Engineer: The target is Cu-Zn superoxide dismutase from Paracoccus.

Target sequence: MPFRTAAALGLLLALPAAAQDAAAPAEGEAPMIAEIKTAEGESLGTATAVATPSGMMLVTLELQGVPAGIHGAHIHEAGECSPPDFESAGGHLAGDKDHGVMAANGPHPGDLPNIHVPDSGALTVEYFVAGLTPDLIADDDGSAIIIHEHPDDYVGQPSGHAGGRIGCGTFAQAN

Starting binder: LTAEEIARRVIRVFRRQDGMDHESAEWYDISPNVRELELIAADGRILYFYVRREGDVHRVLAANGVEFAEIR

Analyst: Every complex discussed here is a model, so the binding outcomes are predictions too, not measurements.

Engineer: What does Asp18Met/Val34Leu/Glu38His do to the binder?

Analyst: Binder Asp18 has no stable contact, Val34 rests on target Met102, and Glu38 grazes target His116. The variant is predicted to be highly advantageous and becomes the parent sequence. In a shifted pose, Met18 meets target Phe128, Leu34 spans target Val101 and Met102, and His38 lies against target His116. Better hydrophobic coverage probably helps, though no single replacement can take the credit.

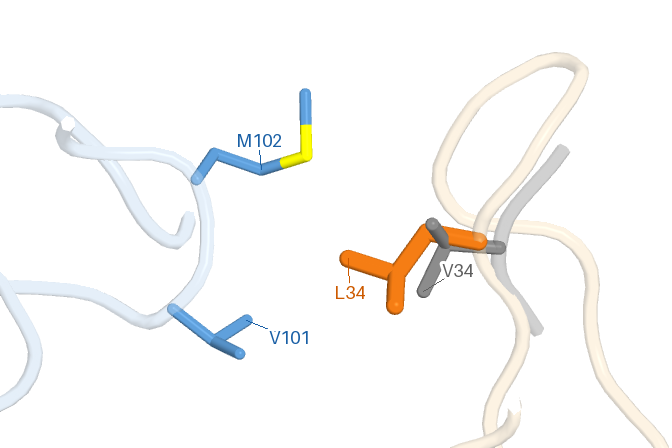
Val34Leu beside target Val101 and Met102, with the old side chain gray, the new one orange and target residues blue. The close-ups each come from a single predicted structure, whose polar contacts are dashed; some don't hold up in repeat predictions, and the text doesn't count them.

Engineer: What about Tyr48Val, in the third strand?

Analyst: Tyr48 touches target Pro113, Val125 and Tyr127 and hydrogen-bonds to the target backbone at His116 and Glu126. Valine is predicted to be advantageous and is carried forward. It gives up the His116 bond but keeps the packing and the backbone pairing with Glu126. A compact, beta-branched residue may suit this strand better than a large ring.

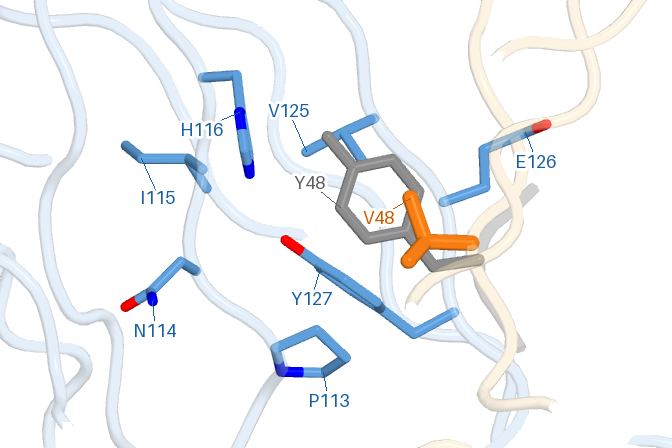
Tyr48Val among target Pro113, His116, Val125 and Tyr127.

Engineer: And Glu36Asp/Arg45Leu/Phe49Arg?

Analyst: Glu36 hydrogen-bonds to target His116 and Tyr154, Arg45 touches target Thr124 and forms a salt bridge with Glu126, and Phe49 contacts target Phe128. This combination is predicted to be severely damaging. No reliable pose emerges, so I can only suggest that the shorter acid misses its partners or that arginine suits the aromatic patch poorly.

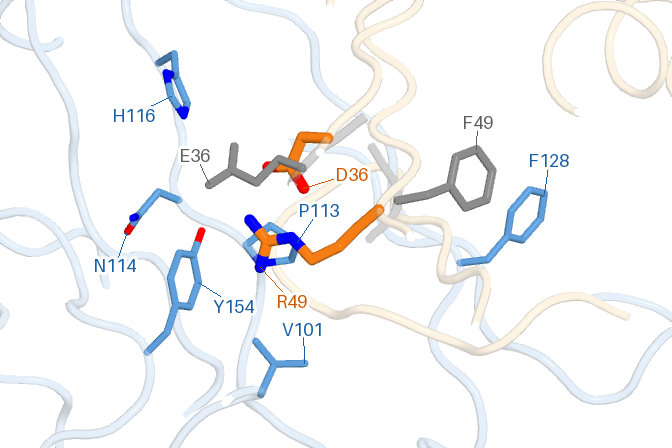
Phe49Arg and Glu36Asp laid onto the parent's pose, near target His116, Phe128 and Tyr154.

Engineer: How does Leu47Phe/Asn64Phe/Val66Ala fare?

Analyst: Leu47 lies against target Glu126 and Phe128. In the binder's loop, Asn64 touches target Val129 and bonds to the backbone of Ala130, a residue Val66 also contacts. The predicted effect is very damaging, with no dependable pose. Phenylalanine's side chain cannot hydrogen-bond as asparagine's does, which may contribute.

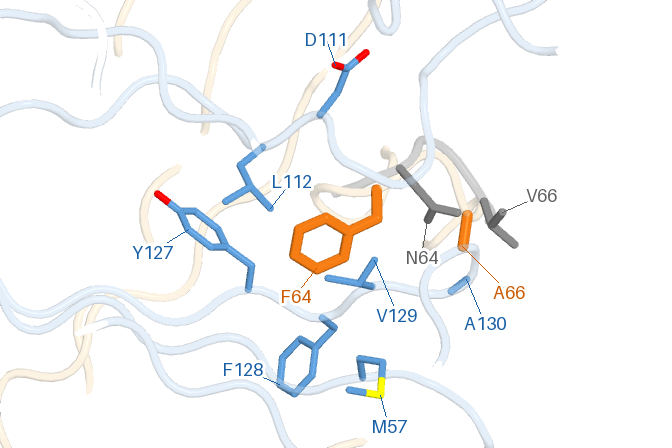
Asn64Phe and Val66Ala near target Val129 and Ala130.

Engineer: What happens with Tyr28Phe/Tyr50Phe/Asn64His?

Analyst: Tyr28 touches target His116, Tyr50 covers target Val101, Pro113 and Tyr154, and Asn64 bonds to target Ala130. The variant is predicted to be damaging. Both phenylalanines keep their packing, while His64 trades the Ala130 bond for bonds to the target backbone at His108 and Pro109. Some packing is lost along the binder's strands, which may outweigh the gains.

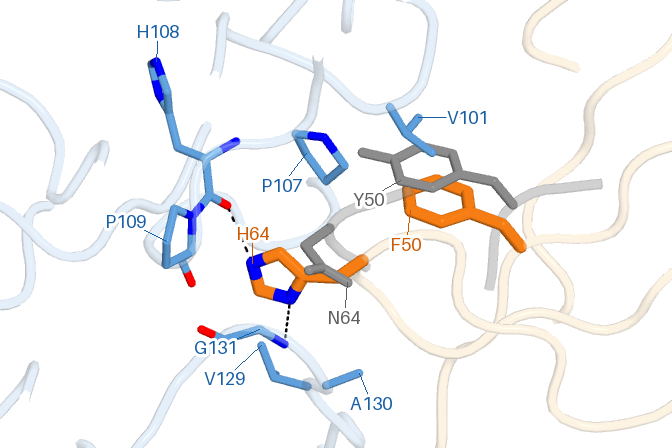
Asn64His and Tyr50Phe with target Val101, His108, Pro109 and Ala130.

Engineer: And His22Arg/Leu47Tyr/Tyr50Leu?

Analyst: His22 brushes target Glu126, Leu47 sits on target Glu126 and Phe128, and Tyr50 bridges target Val101, Pro113 and Tyr154. Together the replacements are predicted to be strongly damaging. Arg22 has no lasting contact, Tyr47 adds a hydrogen bond to target Glu126, and Leu50 retains only target Val101. Losing the broad ring at 50 or adding bulk at 47 could be responsible.

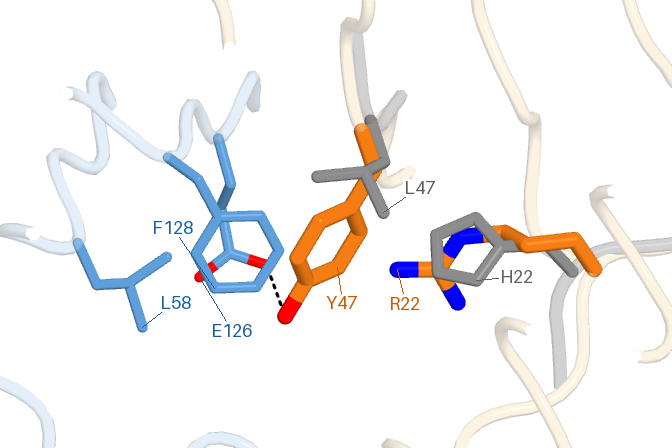
Leu47Tyr and His22Arg near target Glu126 and Phe128, with the old binder laid onto the new pose.

Engineer: What about Val48Asn/Tyr50Trp/Ala63Glu?

Analyst: All three old residues touch target Pro113, and Val48 and Ala63 also meet target Tyr127. This variant is predicted to be very damaging. The pose shifts, with Trp50 keeping tyrosine's partners, Asn48 losing target Val125, and Glu63 exchanging target Tyr127 for Val129 and a backbone bond to Ala130. Placing polar or charged groups against proline is a plausible cost.

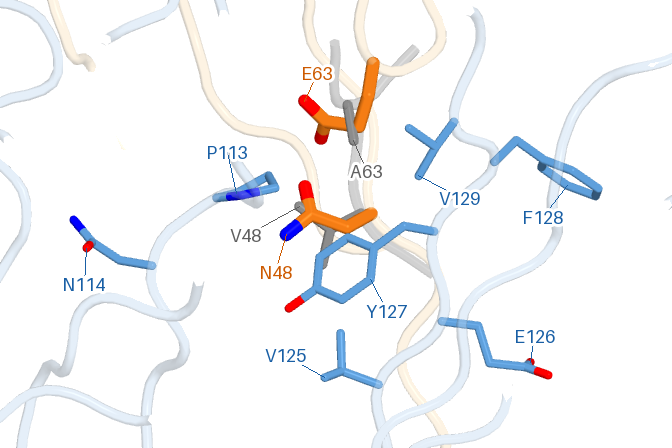
Ala63Glu and Val48Asn around target Pro113, Val125, Tyr127 and Val129.

Engineer: How does Phe14Val/Met18Gln/Asn64Asp compare?

Analyst: Phe14 and Met18 reach target Phe128 from the binder's helix, and Asn64 bonds to the target's Ala130 backbone. Predicted to be highly advantageous, this becomes the parent sequence. Val14 leaves the interface, Gln18 still touches Phe128, and Asp64 bonds to the target backbone at both Ala130 and Gly131. The pose shifts, bringing binder Ala62 and Phe68 onto Phe128. A carboxylate suits backbone NH groups, but the repacking may matter too.

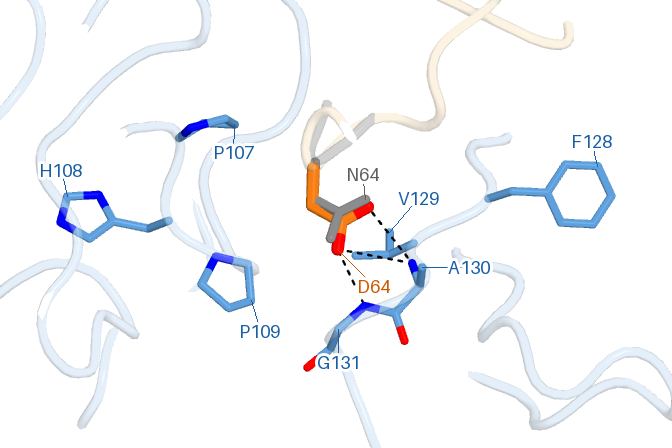
Asn64Asp beside target Val129, Ala130 and Gly131.

Engineer: And Ser31Arg/Leu47Tyr/Phe68Leu?

Analyst: Ser31 contacts target Met102, Leu47 meets target Glu126 and Phe128, and Phe68 covers target Met56 and Phe128. The predicted result is severely damaging. In an altered pose, Arg31 keeps Met102, Tyr47 bonds to Glu126, and Leu68 only skims Met56. Tyr47 has now appeared in two large setbacks, making it a suspect despite its hydrogen bond.

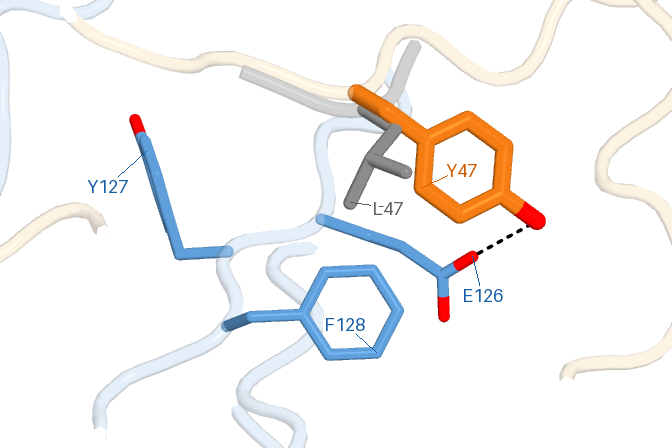
Leu47Tyr against target Glu126, Tyr127 and Phe128.

Engineer: What does Arg45His/Val48Phe/Asp64Tyr do?

Analyst: Arg45 pairs with target Glu126, Val48 touches target Pro113 and Tyr127, and Asp64 bonds to target Ala130 and Gly131. The set is predicted to be strongly damaging. His45 lacks the salt bridge, Phe48 keeps the same partners, and Tyr64 spreads onto target Pro107 through Pro109 but loses both hydrogen bonds. I suspect those lost bonds and the renewed bulk at 48.

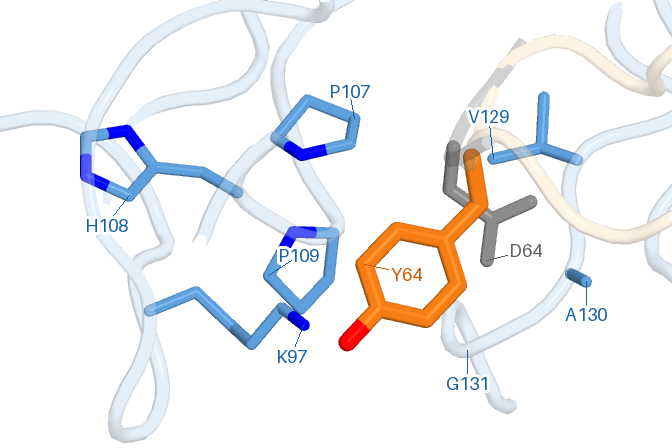
Asp64Tyr near target Pro107, Pro109, Ala130 and Gly131.

Engineer: What about Gln18Met/His58Tyr/Val66Thr?

Analyst: Gln18 touches target Phe128, His58 has no stable partner, and Val66 rests on target Ala130. These are predicted to be tolerated, with no real change, so the parent sequence stays. Met18 adds target Ser54, Tyr58 remains unengaged, and Thr66 keeps Ala130, probably because it resembles valine in shape.

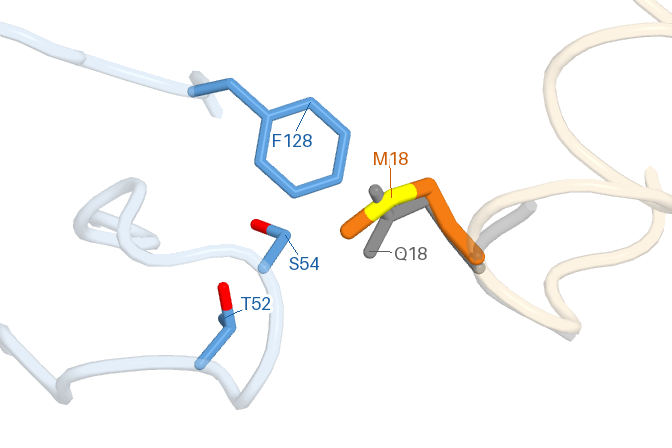
Gln18Met beside target Ser54 and Phe128.

Engineer: And Arg45Met/Phe49Trp/Tyr50Trp?

Analyst: Arg45 forms the salt bridge to target Glu126, Phe49 meets target Phe128, and Tyr50 covers target Val101, Pro113 and Tyr154. The prediction is neutral, and the variant is not kept. Both tryptophans preserve those contacts, while Met45 lies along target Thr60 and Thr124 through Glu126. Packing can apparently stand in for the salt bridge.

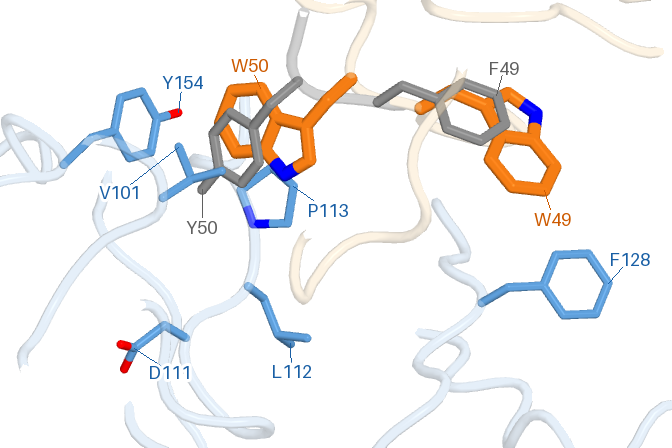
Tyr50Trp and Phe49Trp with target Val101, Pro113, Phe128 and Tyr154.

Engineer: How does Val13Ala/Gln18Met/Ala62Leu fare?

Analyst: Val13 makes no persistent contact, while Gln18 and Ala62 touch target Phe128. The replacements are predicted to be tolerated, without displacing the parent sequence. Met18 and Leu62 both cover target Met56 and Phe128, but binder Phe49 and Phe68 lose their contacts there, so gains and losses may cancel.

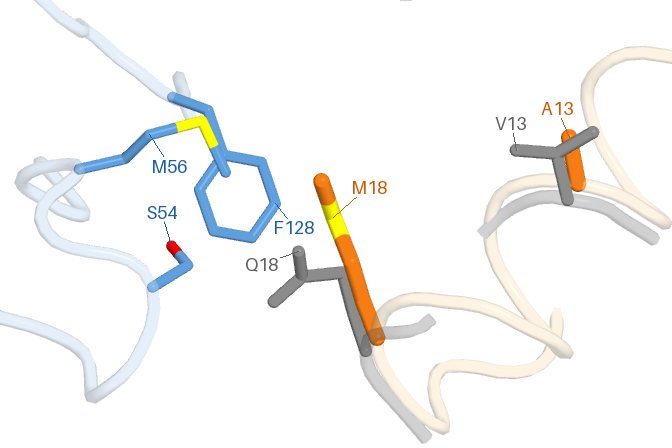
Gln18Met and Val13Ala with target Ser54, Met56 and Phe128.

Engineer: What happens with Arg12Glu/Gln18Glu/Ile46Val?

Analyst: Arg12 has no regular partner, Gln18 touches target Phe128, and Ile46 contacts target Val125 while pairing with the backbone of Thr124 and Glu126. Predicted binding is essentially unchanged, and the parent sequence stands. Glu18 adds a hydrogen bond to target Ser54, and Val46 preserves isoleucine's contacts, as expected of a similar beta-branched residue.

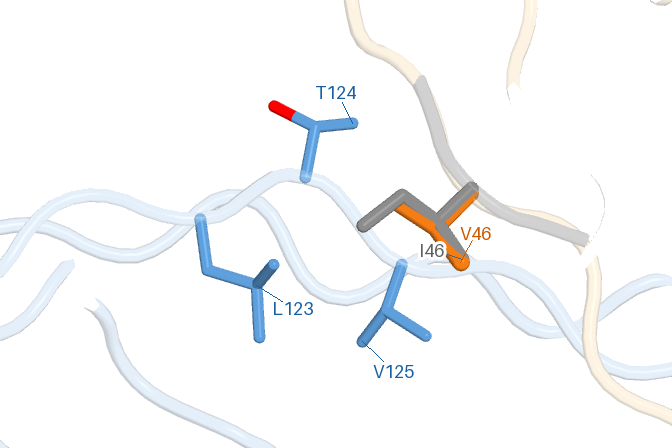
Ile46Val alongside target Leu123, Thr124 and Val125.

Engineer: And Ile46Gln/Arg52Lys/Phe68Leu?

Analyst: Ile46 pairs with that target strand, Arg52 bonds to the target's Val101 backbone, and Phe68 covers target Met56 and Phe128. This is predicted to be tolerated, with no gain. Gln46 loses target Val125 but keeps the backbone pairing, Lys52 disengages, and Leu68 retains Met56. These side chains seem adaptable, which adds to the earlier suspicion of Leu47Tyr.

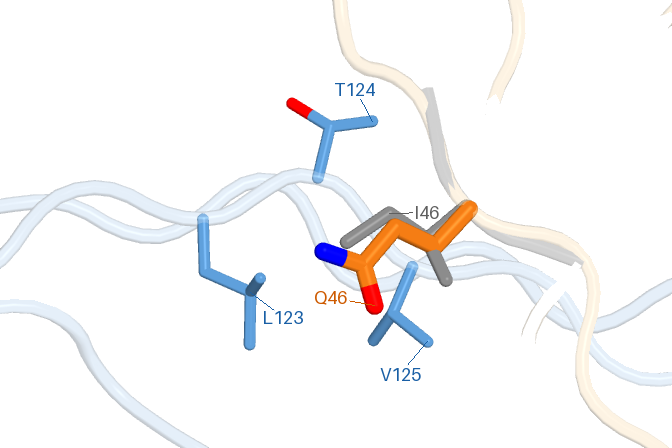
Ile46Gln near target Thr124 and Val125, with the old binder laid onto the new pose.

Engineer: Which design ranks best overall?

Analyst: The one carrying Phe14Val/Asp18Gln/Val34Leu/Glu38His/Tyr48Val/Asn64Asp, which is predicted to bind far better than the start.

Its sequence is: LTAEEIARRVIRVVRRQQGMDHESAEWYDISPNLRELHLIAADGRILVFYVRREGDVHRVLAADGVEFAEIR

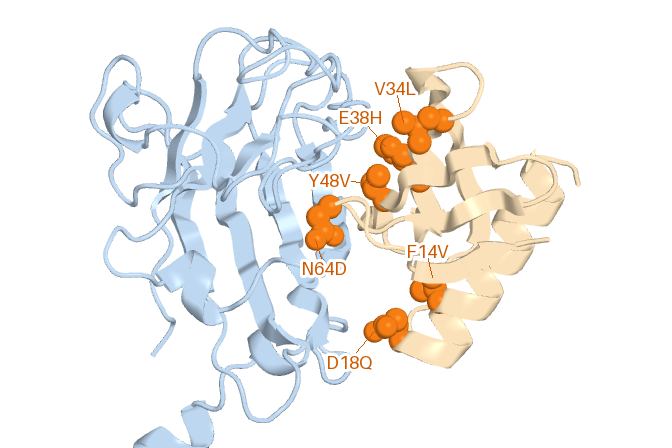
The final complex, with the target pale blue, the binder pale orange and side chains that differ from the start as orange spheres.

Engineer: What does this target want from a binder?

Analyst: The predictions favor backbone pairing from binder positions 46, 48 and 63 to target Thr124, Glu126 and Phe128, flanked by hydrophobic packing. That means compact valine at 48, leucine at 47 and an aromatic at 49 against target Phe128, and tyrosine or tryptophan at 50 over target Val101, Pro113 and Tyr154. Binder Leu34 and His38 extend the packing, Glu36 bonds to target His116 and Tyr154, and Asp64 engages the target backbone at Ala130 and Gly131.

Binder positions 18, 45, 46 and 66 allow some variety. The predictions disfavor rings at 47, 48 and 64, charge at 49 or 63, and leucine at 50, although only Tyr48Val is assessed alone and the rest is inferred from combined replacements.